Fitting a minibinder to a methyltransferase helix

A patch of leucine, methionine and alanine offers a binder little side-chain hydrogen bonding, so recognition has to draw on shape and on the polar groups nearby. That is the problem at this largely helical site on a bacterial methylated-DNA--protein-cysteine methyltransferase, a DNA repair protein. All structures and binding effects described here are computed predictions rather than measurements.

The target sequence: MTYAYKLIDSPVGQLKLVAKGECLAAILWEHDKPNRVRLGEMSEANELAVLVETERQLREYFAGTRQAFDLPLDFHGTEFQKQVWRALLTIPFGQTRSYSEIAQQIGKLNAVRAVGAANGRNPISIVAPCHRVIGASGELTGFAGGLANKMLLLSLEAGQTSLEAAADDAQRPAPEGKAVRRAKDEAPLKPAHHPPGRGTQGSLFGS

The starting minibinder, 76 residues long: MSEKERIQIAVNEKERRTLALLEKIFVRFNKKFTPEDRKEHIRLARVYNRGGFTLEGINELYGEVEALYNEVKAAQ

Here is the predicted structure of the unmutated complex.
């Protein structure tokens, strides 16, 4: 029972796509915390069909041409966590839900904090859209990939804006940019609400 | 505290303020962005996301984010 992975570049940083058999098991952030999603040993398998297809669909999503994913998913976690993660799959592109709305949907109104914790431990980022869960007043709160990435995903969905096109349009020199991963942006996520990491467009296909 | 540590503390503080201002813009104005404002907000958030700033670099980014805030606020 080994996992296979593929690293891809993206507008939200390098993503690690992880498969178990023929199913997508995780999408991990570049600066993901070591214990947020606990998986076993992995080996790189860049030509595994589910990983190649995940990459293709993600490129379409980032280009603004895909609003829903059609991928076989394998969630590993507690039954409560899976209830939360399956509820995430019901949030349409461009919409958001509060943590209490998710708790209500799964019939656990007294478990809002636990819903937040499960949301922060979502193993399949973007495809199971934990970024679409926000505070009741609109506050972004935490995100495993960092708040900058949460804003980028929500902005793409709100305006149907290509993250790829925005990068091409800018001719402005960046401030002295990073070639270095930064531990501070990767600070441990609070169990209830967690920010995401950051990204750069990779060598992905347009589909 | 060394000069290097003092500079890093200042960078870290400005990074926190920059992210907070990016979030403030998003929460208050995301549904009201013009396409141009949305592109600029996205660009600035991606620059922030790259990290690795010198003090001069993060101060420059903060200034750009502040300029966007003022522009979007004035357009209301």
């Amino acid at each position: 029972m080994t996992y296979a992975y593929k690293l891809i570049d993206s507008p939200v940083g390098q993503l690690k796509l992880v498969a178990k058999g023929e199913c997508l098991a995780a999408i991990l952030w570049e600066h993901d915390k070591p214990n947020r999603v606990r998986l076993g040993e992995m080996s790189e398998a860049n030509e595994l069909a589910v990983l190649v297809e995940t990459e293709r669909q993600l490129r379409e999503y980032f280009a603004g041409t895909r609003q829903a994913f059609d991928l076989p998913l394998d969630f590993h976690g507690t039954e409560f966590q899976k209830q939360v993660w399956r509820a995430l799959l019901t949030i349409p592109f461009g919409q958001t839900r509060s943590y209490s709305e998710i708790a209500q949907q799964i019939g656990k109104l007294n478990a809002v904090r636990a819903v937040g914790a499960a949301n922060g431990r979502n193993p399949i980022s973007i495809v199971a859209p934990c970024h679409r869960v926000i505070g009741a007043s609109g506050e972004l709160t935490g995100f495993a990939g960092g708040l900058a990435n949460k804003m980028l995903l929500l902005s793409l969905e709100a305006g149907q804006t290509s993250l790829e096109a925005a990068a091409d349009d800018a001719q402005r020199p960046a401030p002295e940019g990073k070639a270095v991963r930064r531990a501070k942006d990767e600070a441990p996520l609070k169990p209830a609400h967690h920010p995401p990491g950051r990204g750069t467009q990779g060598s992905l296909f347009g589909s | 505290m060394s000069e290097k540590e003092r500079i890093q503390i200042a960078v870290n503080e400005k990074e926190r303020r920059t992210l907070a201002l990016l979030e403030k813009i998003f929460v208050r104005f995301n549904k009201k962005f013009t396409p141009e404002d949305r592109k600029e907000h996205i660009r600035l958030a991606r620059v922030y996301n790259r990290g690795g700033f010198t003090l001069e670099g993060i101060n420059e980014l903060y200034g750009e984010v502040e300029a966007l805030y003022n522009e979007v606020k004035a357009a209301q």

From the binder's first helix, L19, L22, E23 and F26 cover a patch that includes target L140, L147, A148 and M151. From its second, I42, A45 and R46 gather around target L152, while binder N49 hydrogen-bonds to target N149. Each variant is made from the best design so far, called the reference, and compared with it.

Binder E23, in the first helix, rests against target L140. What is the predicted verdict on E23Q: tighter, looser or the same binding?

Result: Looser, so the starting design remains the reference. The binder shifts, and Q23 only grazes target L140, L147 and M151. Glutamine is about the size of glutamate but neutral, so charge may matter, though no charged partner is evident.

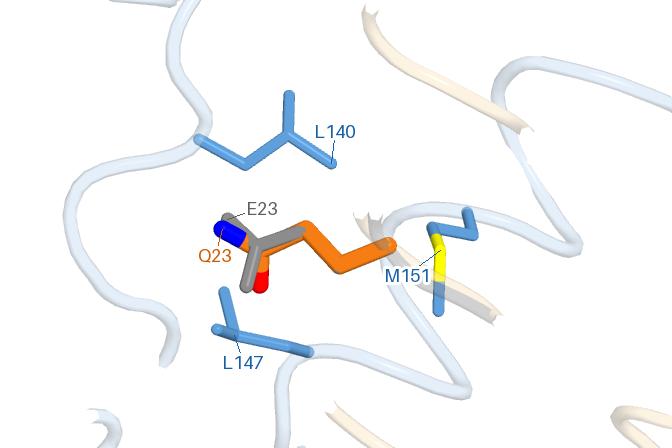
E23Q near target L140, L147 and M151, with the old binder laid onto the new pose, the old side chain gray, the new one orange and target residues blue. In every panel, a dashed line is a polar contact in that particular model; the discussion ignores those that don't recur across predictions.

Binder L22, also in the first helix, lies against target M151. How does the L22V variant stack up against the reference on predicted binding?

Result: Far behind it. The variant cannot be placed on the target with confidence, so its contacts are unknown. One inference is that this spot depends on leucine's particular reach and shape.

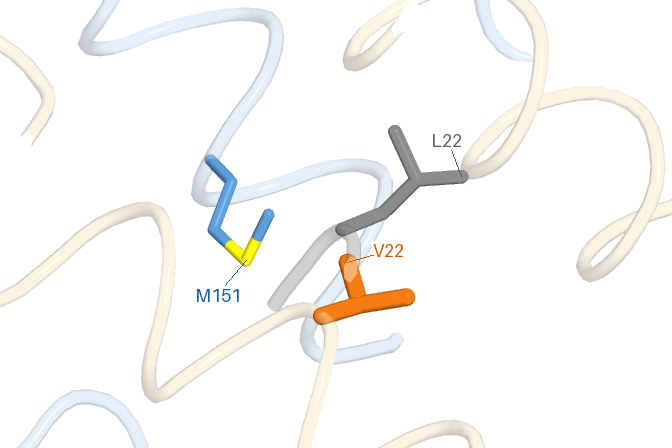
L22V beside target M151.

Binder V47, in the second helix, has no steady contact with the target. Is the V47M variant predicted to bind more tightly than the reference?

Result: Yes, more tightly, and V47M is carried forward. In a shifted pose, M47 meets target R172, while binder R38 leaves target G159. The longer, flexible methionine plausibly reaches the hydrocarbon stretch of the arginine where valine cannot.

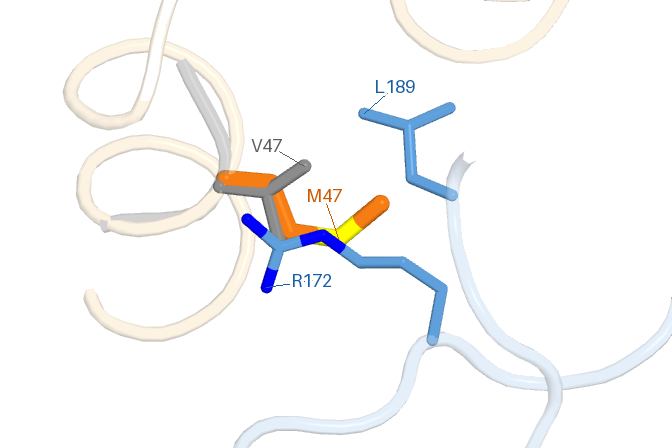
V47M with target R172 and L189, the old binder overlaid on the new pose.

Binder R50, in the second helix, hydrogen-bonds to the backbone of target A170 and leans on both A170 and R172. Binder F53, in a loop, just brushes target L189. Should a variant with both R50K and F53L be expected to bind worse than the reference?

Result: Yes, far worse. Neither new residue holds a steady contact, although binder F26 picks up target S155 as the pose moves. Losing arginine's backbone hydrogen bond is a plausible cause, but the effects of the two replacements cannot be separated.

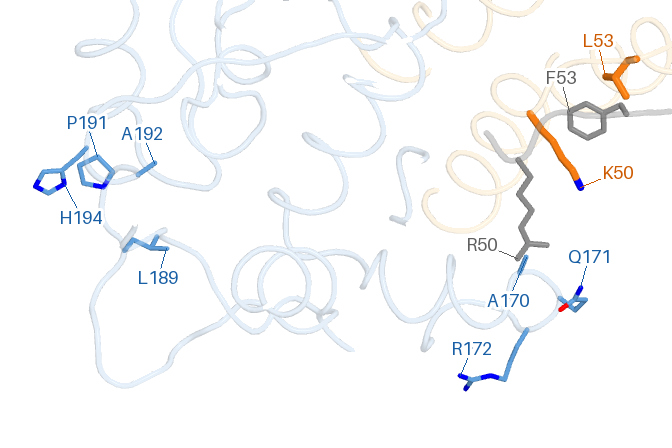
R50K and F53L amid target residues including A170, R172 and L189.

Binder A67 sits in the third helix with no lasting target contact. True or false: the A67F variant is predicted to bind less tightly than the reference.

Result: True, and by a wide margin. The pose shifts, yet F67 finds no steady partner either. The contacts do not explain this loss.

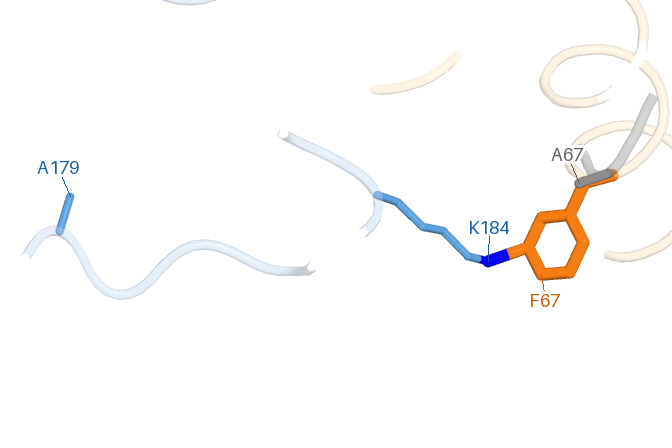
A67F with target A179 and K184.

Binder A45, in the second helix, touches target L152. Does A45V make the modelled binding tighter, looser or the same?

Result: Tighter, and A45V joins V47M in the reference. With some movement of the binder, V45 keeps target L152 and adds target A148. Valine's extra methyl groups probably fill space between these nonpolar side chains, shielding more of them from water.

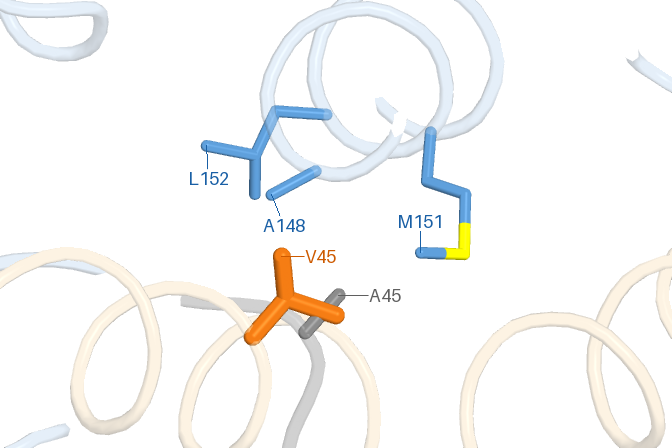
A45V among target A148, M151 and L152.

Binder F26, in the first helix, covers target L140, M151 and L154. Where does the F26H variant stand against the reference on computed binding?

Result: Roughly level, so F26 stays. Histidine keeps the same partners, suggesting that a smaller, more polar ring can serve. As the pose adjusts, binder R38 gains hydrogen bonding to target S155 and binder L19 loses target A148, changes that may offset each other.

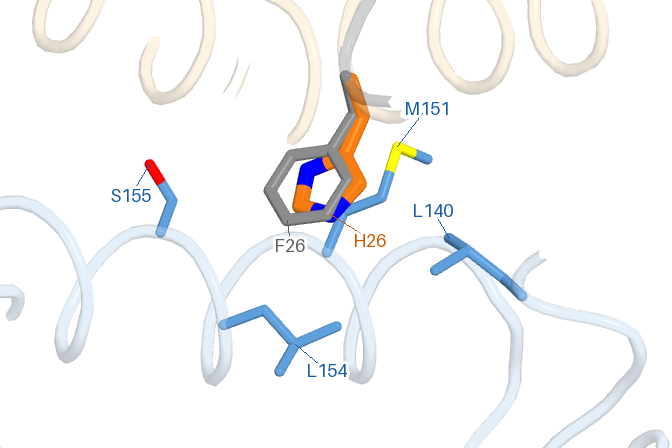
F26H with target L140, M151, L154 and S155, the old binder overlaid on the new pose.

Binder E23 contacts target L140, and binder N30, in a loop, skims target S155 and A158. Is a variant combining E23A and N30H predicted to bind more tightly than the reference?

Result: No, less tightly. In the shifted pose A23 meets target M151, H30 has no steady partner, and binder V27 settles against target L140. Together with E23Q, this hints that glutamate is preferred at position 23, though N30H may share the blame.

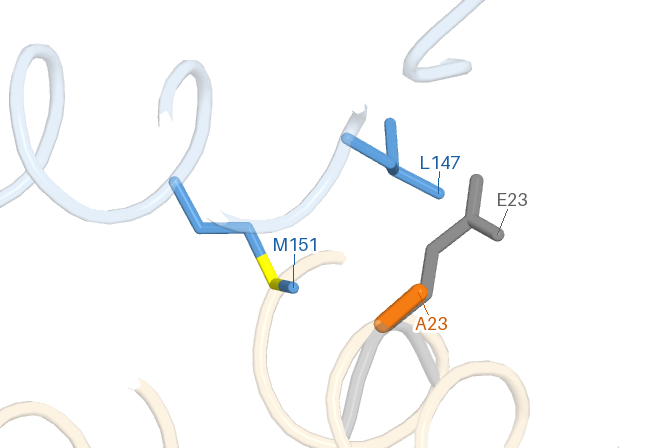
E23A with target L147 and M151, the old binder overlaid on the new pose.

Binder N12, in the first helix, makes no consistent contact with the target. Should we expect the N12D variant to bind worse than the reference?

Result: No, about the same, and it is not kept. D12 also stays out of contact, which may be why its charge is tolerated. A shift brings binder R43 near target R172, both positive, with no clear net cost.

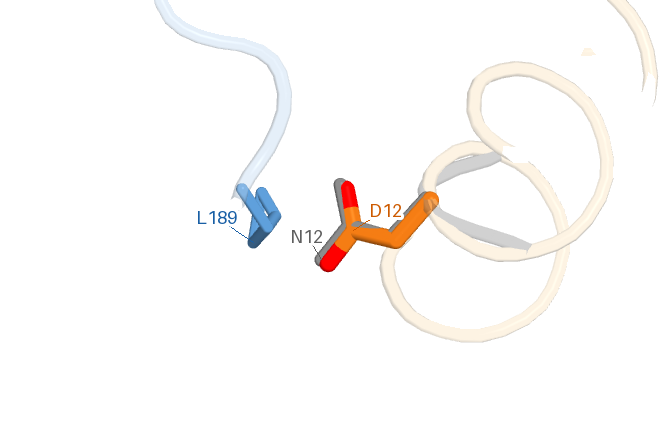
N12D with target L189, the old binder overlaid on the new pose.

Binder H41, in the second helix, sits against target M151. True or false: the H41F variant binds less tightly than the reference in the prediction.

Result: False; predicted binding is roughly equal, and H41 stays. F41 keeps target M151 and adds S155. The pose moves, so that binder M47 gains target P175, binder V27 loses target G138, and binder R43 approaches the like-charged target R172. Either ring seems able to cover the methionine.

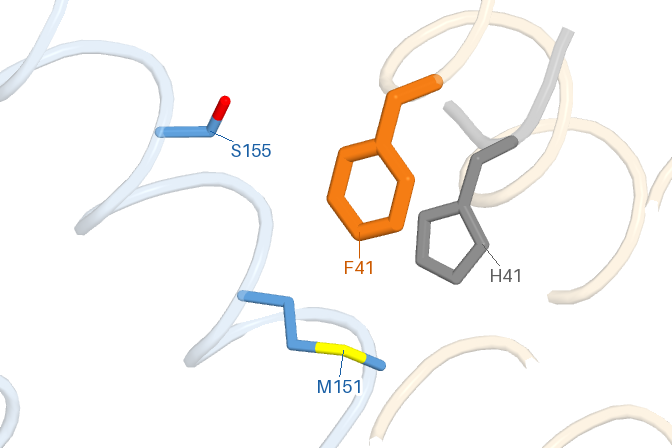
H41F beside target M151 and S155.

The replacement L22F puts an aromatic ring where the binder's leucine meets target M151. How does this variant compare with the reference on predicted binding?

Result: Far behind it. F22 still touches target M151, but the binder shifts and its L19 loses target A148. Since both the smaller valine and the larger phenylalanine fare badly, position 22 appears to need a close fit as well as nonpolar character.

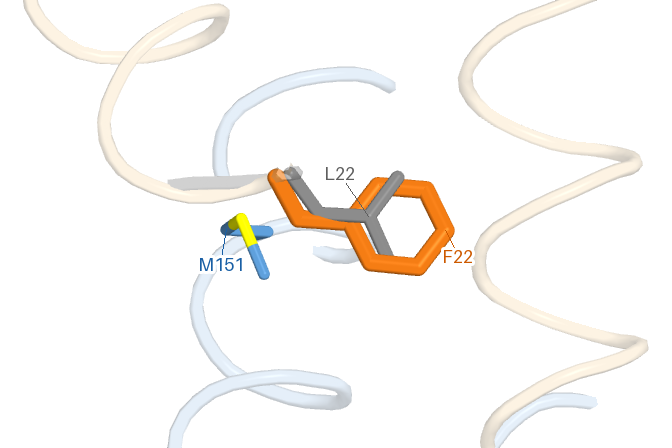
L22F with target M151, the old binder overlaid on the new pose.

Binder R46, in the second helix, hydrogen-bonds to the backbones of target P11 and L163 and lies against target P11, L152 and A167. Binder K73, in the third helix, has no steady partner. Are R46M and K73R together predicted to bind more tightly than the reference?

Result: Yes, more tightly, and both are carried forward. In an adjusted pose, M46 gives up the hydrogen bonds and nestles among target L152, L163, A166 and A167, while R73 stays out of contact. Methionine may suit these nonpolar neighbors better than a charge that is costly to bury, but neither replacement is tested alone.

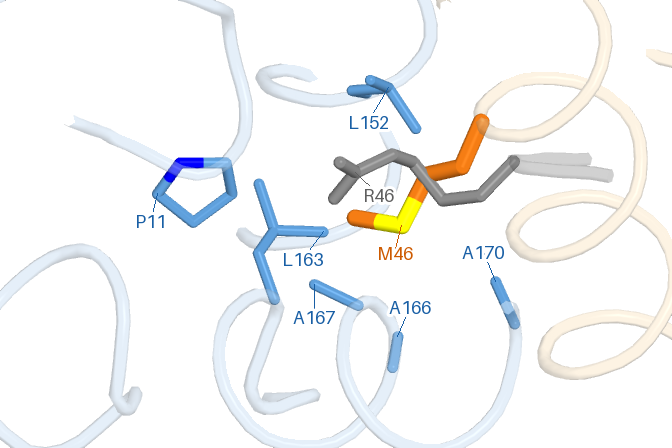
R46M with target P11, L152, L163, A166, A167 and A170.

Binder E71, in the third helix, has only a glancing contact with target R181. What is the computed verdict on E71D: tighter, looser or the same?

Result: About the same, so the reference stands. The shorter aspartate has no steady contact, suggesting that the original one contributes little. The binder adopts a different pose, however, so this reading is tentative.

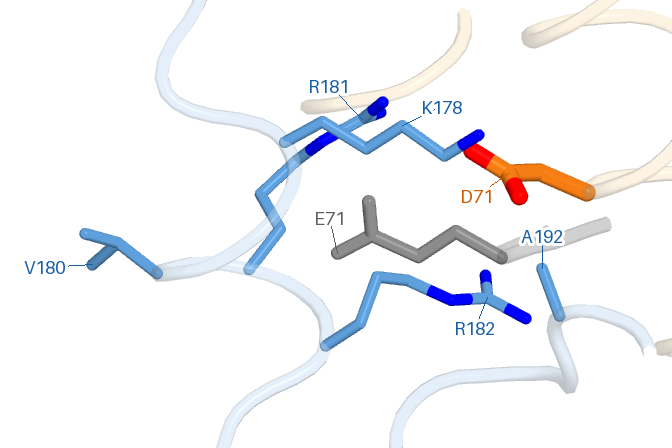
E71D with target K178, V180, R181, R182 and A192.

Binder L44, in the second helix, has no regular contact with the target. How does the L44K variant measure up to the reference on modelled binding?

Result: Far behind it, and no reliable pose emerges. Target contacts offer no explanation. Leucine may help hold the binder's own helices together, a job that a charged lysine would do poorly.

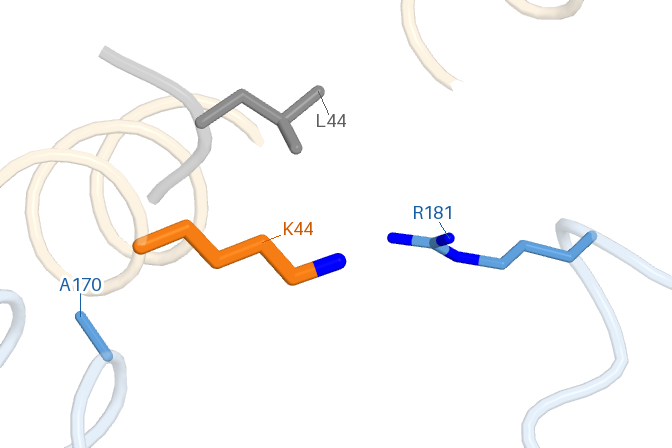
L44K with target A170 and R181, the variant laid onto the earlier design's pose.

Binder I42, in the second helix, presses against target L152 and S155. Is the I42W variant expected to bind more tightly than the reference?

Result: No, far less tightly. W42 keeps those partners and adds target L156 and A166, but the pose shifts and binder M46 trades target L163 and A166 for P11. The bulky ring probably gains its contacts at its neighbor's expense.

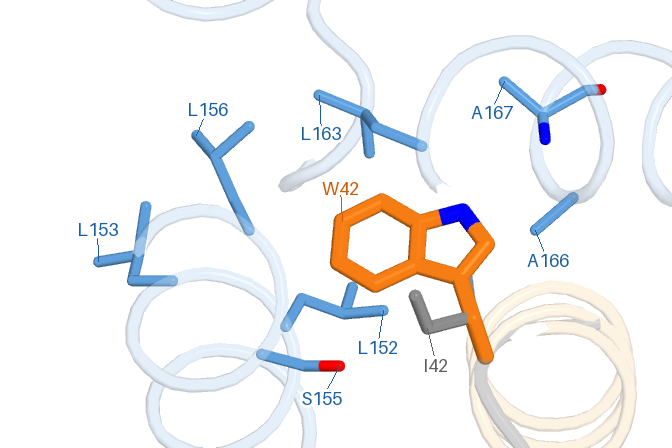
I42W with target residues including L152, S155, L156 and A166, the old binder overlaid on the new pose.

The best design overall carries A45V, R46M, V47M and K73R. It is predicted to bind far better than the start, and its interface is modelled with confidence.

Its sequence: MSEKERIQIAVNEKERRTLALLEKIFVRFNKKFTPEDRKEHIRLVMMYNRGGFTLEGINELYGEVEALYNEVRAAQ

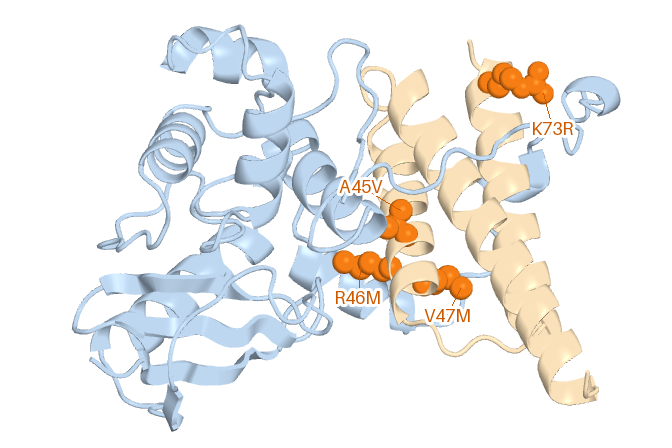
The whole final complex, with the target pale blue, the binder pale orange and side chains that differ from the start as orange spheres.

The predictions favor a closely fitted nonpolar face over target L140, A148, M151 and L152. On the binder's first helix, that means L19, leucine in particular at 22, and a ring at 26, with glutamate preferred at 23. On the second, it means I42, valine rather than alanine at 45, and a ring at 41. Phenylalanine and histidine both serve at 26 and 41. Methionine is favored at 46, at least alongside K73R, and at 47, although M47 has no steady target contact in the final model.

Around that face, the favored design has polar links: binder N49 to target N149, binder R50 to the backbone of target A170, and a salt bridge from binder E40 to target R181. None of these is tested in isolation, and binder L19 and Y48, which both cover target A148, are never varied.

The predictions argue against shrinking or enlarging binder L22, putting tryptophan at 42, or combining R50K with F53L. They also disfavor lysine at 44 and phenylalanine at 67, so a position without target contacts is not necessarily free to change.